Q: How does a binder grip a largely helical surface where greasy phenylalanine and methionine side chains sit among charged lysines and carboxylates? That is the problem posed by this site on a type II toxin-antitoxin system death-on-curing family toxin from a Candidatus Aenigmatarchaeota archaeon. The binder is a nanobody, numbered sequentially along its chain.

Target: MTSHLTFENILELNRVLINQFGDGPAEIKDIGTLEFIIDKASMAKDIYREAAILLYEINTKHPFWGGNKRTAFEAAKIFLRSNNIKIKIDYDEALKFINKMASGKITYQKTLEWIKEIVVK

Starting nanobody: EVQLVESGGGQVETGGSLRLSCQASGSFSSILIMAWFRQRPGKEREFVATIRLSDGKTTYGSSVKGRFTISRDNAKSTVYLQMNSLKPEDTAVYYCYALLPDSESWGQGTQVTVSS

Backbone model:
């Protein structure tokens, strides 16, 4: 049984991350966008695709006024860990990858491949 | 696999109304979510409205809530976007979207132009 992140989980995660790092206003820009992302993610056919959708869609559709990159990254990590998936991340390389994704230079398919690469087998 | 065909776009004055239609061909019963997105001139594609086909739950983008209504007609494999109280800011190409278990589909878009 997959443990899914809720709307409230991701909203609170954004608030915590903005509070901690000061990356803009701690406020949702578009509630409907976040709800769409969560619905899409929850209907993914496996855990890796669900994590990739969370990371990719939050980072590229910008449901928040600030902290979208950080929220997307942390949401994907929390989702994987809460579903007992062990991950190992080089944080310098991850930040470069996520910045490229936010600028439109990384596809969803490459995001999925990256998610699978960080999983510890 | 599903193909989506939008219709109902056109030119309308500020304050006017339009109704967009999106007819799905193929596996309509397999569709999980249908949605409308739009791309305004010089802007990124943005969320407009969604309907979850299992229970009919609807959600709207903040810029259109109260003015736009998404609805469906399962017998016709069609989803509608009723757009009321149109503003020049609503000028965009509107895209229909469908999410299936293993895929997603986009329509080719229909132009809506709202004149002052």
């Amino acid at each position: 049984m997959t443990s899914h992140l809720t709307f409230e989980n991701i909203l609170e995660l954004n608030r915590v991350l903005i509070n901690q790092f000061g990356d803009g206003p701690a406020e949702i820009k578009d509630i409907g966008t976040l709800e769409f992302i969560i619905d899409k993610a929850s209907m993914a056919k496996d855990i890796y695709r669900e994590a990739a959708i969370l990371l990719y869609e939050i980072n590229t559709k910008h449901p928040f006024w600030g902290g979208n990159k950080r929220t997307a990254f942390e949401a994907a990590k929390i989702f994987l860990r809460s579903n007992n998936i062990k991950i190992k991340i080089d944080y310098d390389e991850a930040l470069k990858f996520i910045n490229k994704m936010a600028s439109g230079k990384i596809t969803y398919q490459k995001t999925l491949e990256w998610i699978k690469e960080i999983v510890v087998k | 696999e599903v193909q989506l065909v939008e219709s109902g776009g056109g030119q309308v004055e500020t304050g006017g109304s339009l109704r967009l239609s999106c007819q799905a061909s193929g596996s309509f019963s397999s569709i999980l979510i249908m949605a409308w997105f739009r791309q305004r001139p010089g802007k990124e594609r943005e969320f407009v409205a969604t309907i979850r086909l299992s229970d009919g739950k609807t959600t709207y983008g903040s810029s259109v809530k109260g003015r736009f209504t998404i609805s469906r007609d399962n017998a016709k494999s069609t989803v509608y976007l009723q757009m009321n109280s149109l503003k020049p800011e609503d000028t965009a190409v509107y895209y229909c979207y469908a999410l299936l278990p293993d895929s997603e589909s986009w329509g080719q878009g229909t132009q809506v132009t709202v004149s002052s």

A: It has to cover the nonpolar groups while leaving the charges a partner or access to water. Every structure and outcome here is a computed prediction, with no laboratory measurement behind it. Each design makes one substitution in the baseline, the best nanobody so far.

Q: The binder's Asp102, in CDR3, forms a salt bridge with target Lys45. True or false: Asp102→Arg changes predicted binding very little.

A: False; predicted binding deteriorates sharply, and the baseline stays. No reliable pose emerges. Reversing the charge probably turns attraction to the lysine into repulsion.

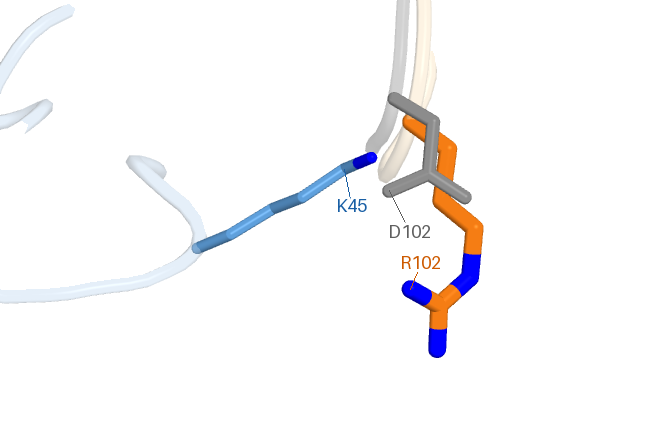
Asp102→Arg beside target Lys45, with the old side chain in gray, the new one in orange and target residues in blue. These views use one predicted model apiece and draw its polar contacts as dashes; the text goes by what most predictions agree on, which may be fewer bonds.

Q: Ala35, in the binder's CDR1, only grazes target Phe36. Does Ala35→Glu cost us anything in predicted binding?

A: Yes, a great deal, so alanine stays. The model cannot place this variant with confidence. A larger, charged side chain is likely hard to accommodate beside a nonpolar ring.

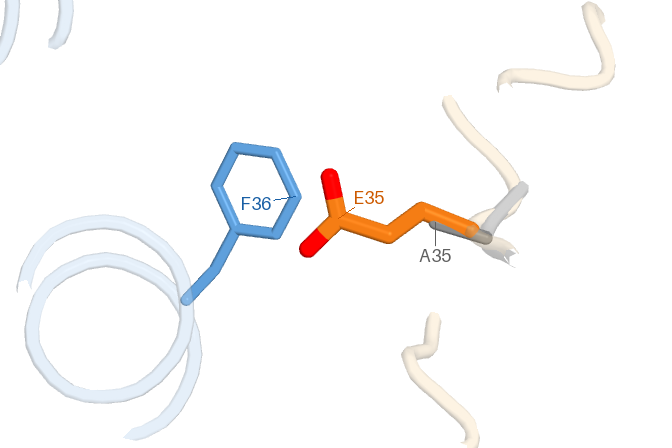
Ala35→Glu near target Phe36, with the variant laid onto the earlier design's pose.

Q: Pro101 in CDR3 makes only glancing contact with target Lys45. Can the Pro101→Gln variant out-bind the baseline in the model?

A: No, it ties, and proline is retained. Glutamine does settle against Lys45, but an added contact need not bring a net gain.

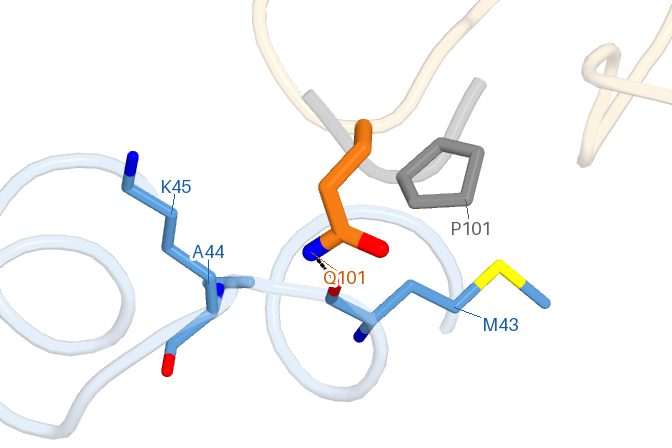
Pro101→Gln with target Met43, Ala44 and Lys45.

Q: Leu99, also in CDR3, rests against target Lys40 and Met43. Is Leu99→Gln predicted to make a weaker binder?

A: Yes, weaker, so it is set aside. Glutamine keeps target Lys40 but loses Met43. Its polar amide is presumably a poorer partner than leucine for the nonpolar methionine.

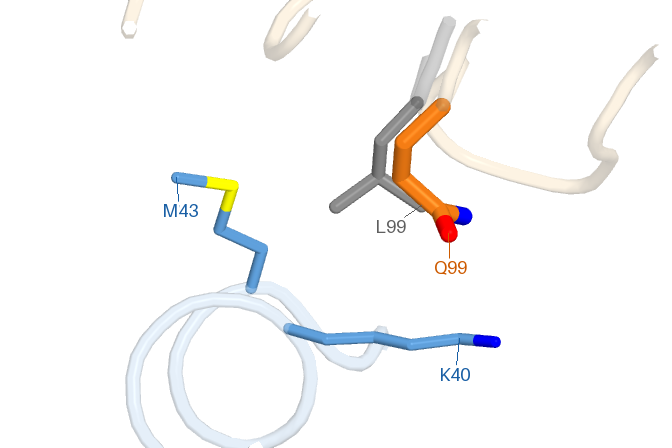
Leu99→Gln with target Lys40 and Met43.

Q: Take that same leucine, against target Lys40 and Met43, and evaluate Leu99→Phe: better, worse or equivalent in the prediction?

A: A better predicted binder, and the new baseline. Phenylalanine keeps both contacts and reaches target Ile53. Elsewhere, binder Ile33 now meets target Lys40, binder Thr50 meets target Phe36, and binder Lys57 forms a salt bridge with target Asp39. The flat ring plausibly covers the methionine and the lysine's hydrocarbon stem more fully, though the neighboring changes may contribute.

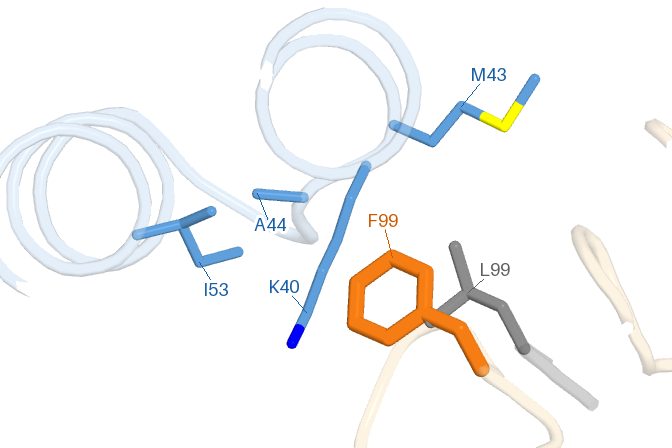
Leu99→Phe with target Lys40, Met43, Ala44 and Ile53.

Q: Gly56 in CDR2 has no lasting contact with the target. True or false: Gly56→Asp leaves predicted binding much as it is.

A: True, and glycine stays. Aspartate finds no steady partner either, so its charge probably just sits in water.

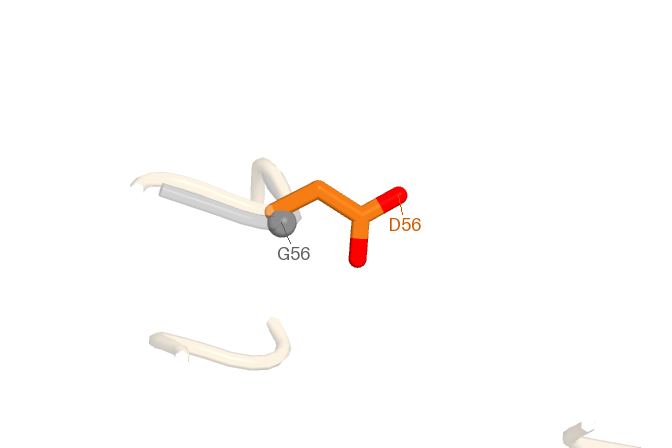
Gly56→Asp, with no target residue close enough to be drawn.

Q: The binder's Leu53, also in CDR2, likewise makes no consistent target contact. Does Leu53→Met cost any predicted binding?

A: No, the prediction improves, and this design becomes the baseline. The methionine makes no steady contact itself. Binder Ile33 gains a contact with target Phe36, while the bridge from binder Lys57 to target Asp39 disappears. The effect may be indirect, but the contacts do not really explain it.

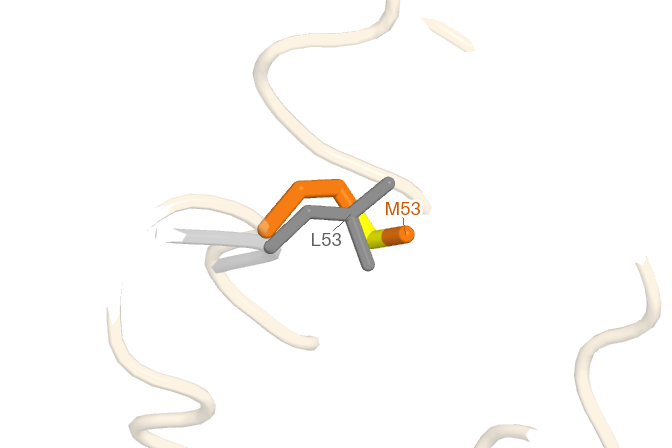
Leu53→Met in the binder, with no target residue near enough to be shown.

Q: Binder Phe99 lies against target Lys40, Met43 and Ile53. Is Phe99→Trp expected to out-bind the baseline?

A: No, it falls short, and phenylalanine stays. Tryptophan keeps target Lys40 and Ile53 but loses Met43. New contacts appear elsewhere: binder Ser62 hydrogen-bonds to target Asp30, and binder Pro101 and Asp102 touch target Lys45 and Arg49, respectively. The bulkier ring may shift the fit, and those additions apparently fail to compensate.

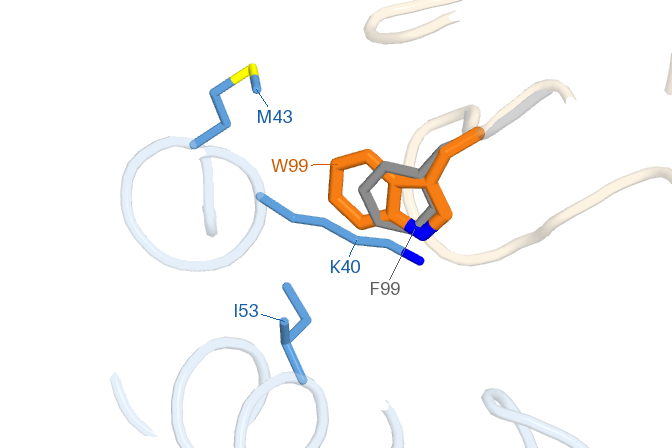
Phe99→Trp with target Lys40, Met43 and Ile53, the old binder laid onto the new pose.

Q: Binder Asp102 both leans on target Lys45 and pairs with its charge. Does Asp102→Tyr weaken predicted binding?

A: Yes, greatly, so aspartate remains. Tyrosine still lies against Lys45, and binder Pro101 joins it there, but the salt bridge is gone. Together with the arginine design, this suggests that the negative charge is what counts.

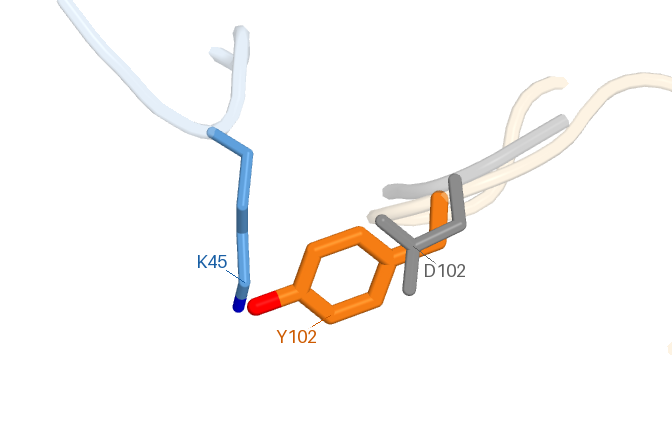
Asp102→Tyr beside target Lys45.

Q: Ile33 in CDR1 now touches target Phe36, Asp39, Lys40 and Met43. How does Ile33→Met fare in the model: better, worse or equivalent?

A: Better, and it is carried forward as the baseline. Methionine touches the same residues, and the salt bridge from binder Lys57 to target Asp39 returns. An unbranched, flexible chain may fit among these side chains more comfortably than β-branched isoleucine.

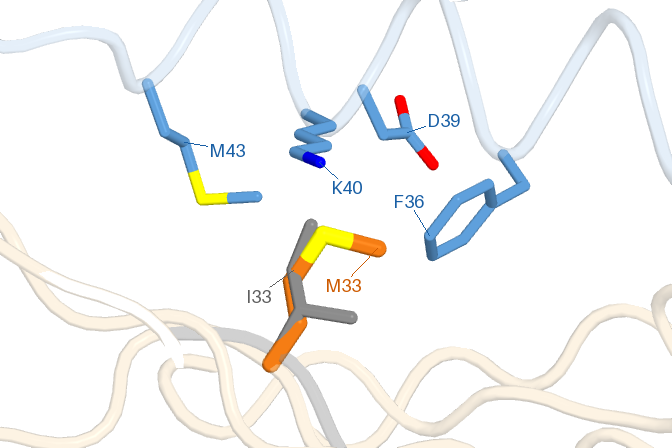
Ile33→Met with target Phe36, Asp39, Lys40 and Met43.

Q: Tyr97 in CDR3 sits against target Phe36 and hydrogen-bonds to target Lys40. True or false: Tyr97→Trp makes little difference to predicted binding.

A: True, so the baseline keeps tyrosine. Tryptophan holds on to Phe36 and lies against Lys40 without the hydrogen bond. Its broader surface may roughly offset the lost polar interaction.

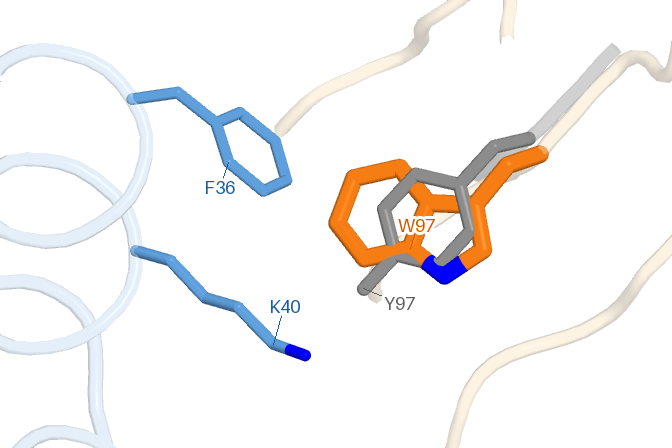
Tyr97→Trp with target Phe36 and Lys40.

Q: Binder Ala35 still just brushes target Phe36. Does Ala35→Phe carry a cost in predicted binding?

A: Yes, a heavy one, and it is dropped. The model finds no convincing arrangement for the complex. Since charged glutamate and nonpolar phenylalanine both fare badly, lack of room is the simplest inference.

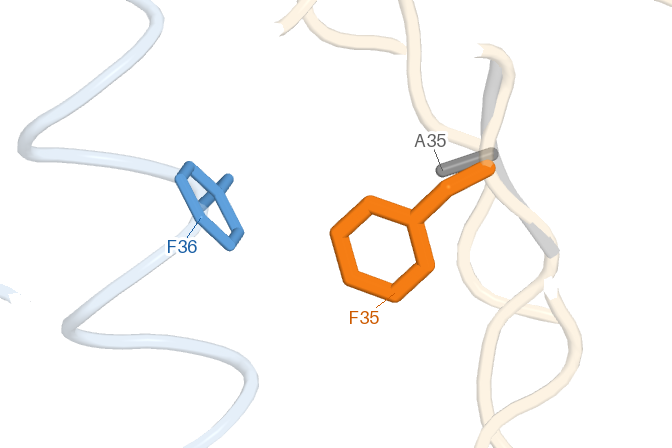
Ala35→Phe near target Phe36.

Q: Arg52 in CDR2 forms a salt bridge with target Asp39 and rests on target Met43. Can Arg52→Tyr beat the baseline's predicted binding?

A: No, it falls far short, and arginine stays. Tyrosine touches both residues and hydrogen-bonds to Asp39, but it cannot form a salt bridge, and binder Lys57 loses its bridge too. A neutral hydroxyl seems a poor replacement for positive charge beside this carboxylate.

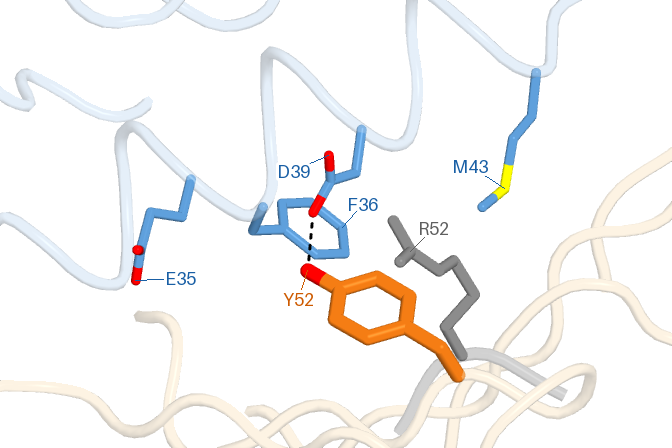
Arg52→Tyr with target Glu35, Phe36, Asp39 and Met43.

Q: In the current baseline, binder Phe99 contacts target Lys40 and Met43. Does Phe99→Val make a weaker binder in the model?

A: Yes, weaker, so the baseline is unchanged. Valine retains only Lys40. It is nonpolar, but probably too short to reach the methionine.

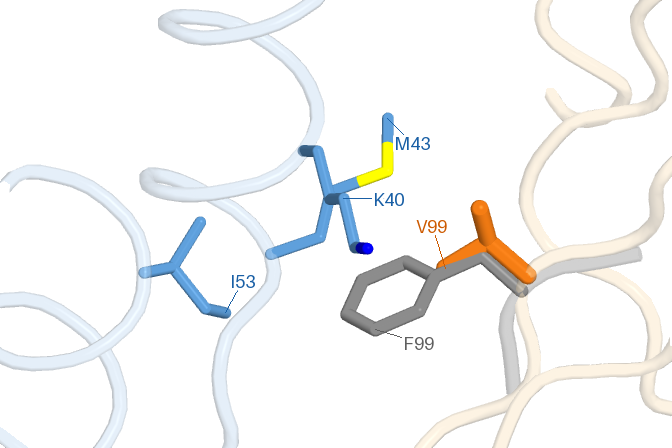
Phe99→Val with target Lys40, Met43 and Ile53.

Q: Binder Asp102 still touches target Lys45 and forms its salt bridge. Evaluate Asp102→Tyr with Met33 now in the binder: is the prediction better, worse or equivalent?

A: Worse, though by less than before, and aspartate is kept. Tyrosine touches target Lys45 and now Arg49, while binder Pro101 again meets Lys45. The added contact might soften the loss, but it does not appear to replace the charge pair.

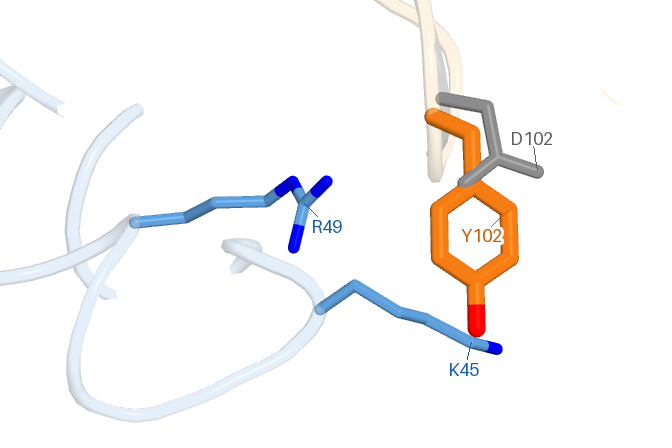
Asp102→Tyr with target Lys45 and Arg49.

Q: Binder Met33 sits among target Phe36, Asp39, Lys40 and Met43. True or false: Met33→Tyr hardly alters predicted binding.

A: False; predicted binding drops steeply, and methionine stays. No dependable pose is found. A broad, rigid ring may not fit a space that accepts isoleucine and methionine.

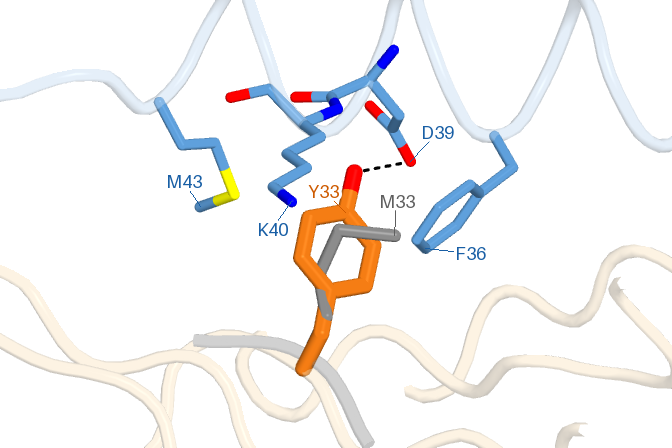
Met33→Tyr with target Phe36, Asp39, Lys40 and Met43.

Q: From the same methionine, with those same neighbors, does Met33→Phe cost us predicted binding?

A: Yes, a lot, so it is not adopted. Phenylalanine keeps target Phe36, Lys40 and Met43 but loses Asp39, and binder Tyr97 comes away from target Phe36. This points to the ring's bulk and shape, more than tyrosine's hydroxyl, as the likely difficulty.

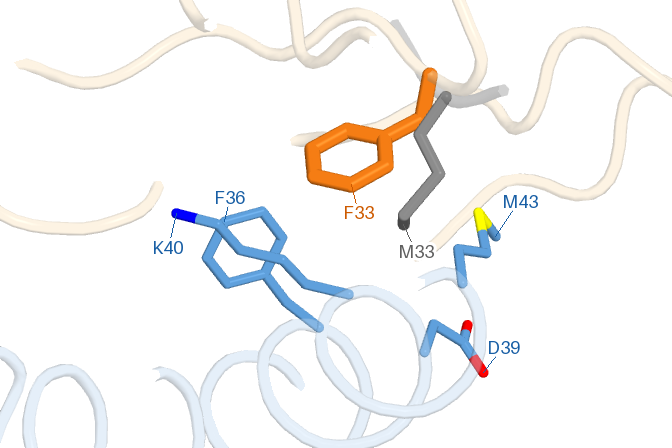
Met33→Phe among target Phe36, Asp39, Lys40 and Met43.

Q: Return to binder Phe99, resting on target Lys40 and Met43. Can the Phe99→Gln variant out-bind the baseline in the prediction?

A: No, it falls far behind, and phenylalanine remains. Glutamine again touches only Lys40. Every substitution here that lowers predicted binding also gives up target Met43, which suggests that this contact matters.

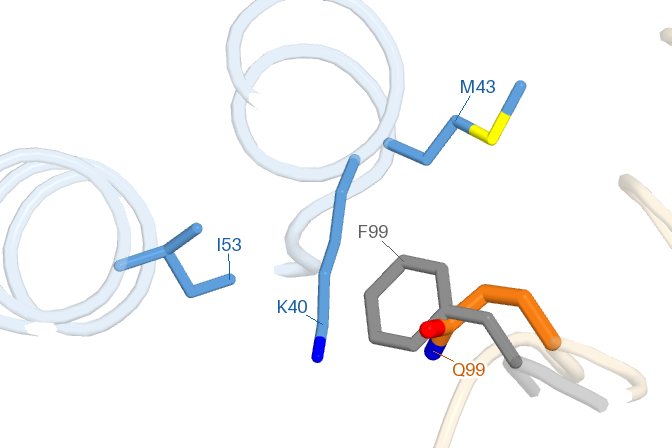
Phe99→Gln with target Lys40, Met43 and Ile53.

Q: Which design comes out best overall?

A: The one carrying Ile33→Met/Leu53→Met/Leu99→Phe. It is predicted to bind far better than the starting nanobody, and its interface is modelled with confidence.

Final nanobody: EVQLVESGGGQVETGGSLRLSCQASGSFSSILMMAWFRQRPGKEREFVATIRMSDGKTTYGSSVKGRFTISRDNAKSTVYLQMNSLKPEDTAVYYCYAFLPDSESWGQGTQVTVSS

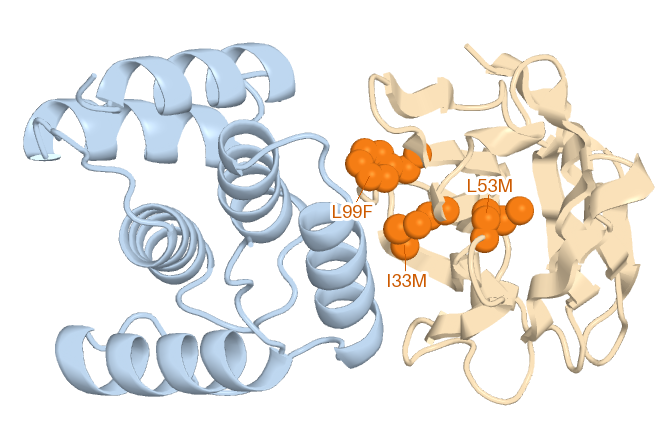
The whole final complex, with the target in pale blue, the binder in pale orange and the side chains that differ from the start as orange spheres.

Q: What does this target want from a binder?

A: The predictions favor closely fitted nonpolar cover over target Phe36, Met43 and the stem of Lys40. Binder position 33 does best with flexible methionine, and position 99 with phenylalanine. Position 97 accepts tyrosine or tryptophan, while position 35 is best left small. Binder Phe37, Phe47 and Thr50 also surround target Phe36, and binder Leu32 touches target Met43, though these positions are untested. Methionine is favored at binder position 53 for reasons that remain unclear.

Around that patch, the predictions favor opposite charges in pairs: binder Arg52 with target Asp39, and binder Asp102 with target Lys45. Binder Lys57 and Glu104 add untested bridges to target Asp39 and Lys40, respectively.

They disfavor aromatic rings at binder position 33, bulk at 35, and polar, short or oversized side chains at 99. They also disfavor reversing the charge at 102, or trading the salt bridge at 52 or 102 for a neutral contact, even when the new side chain still touches the target.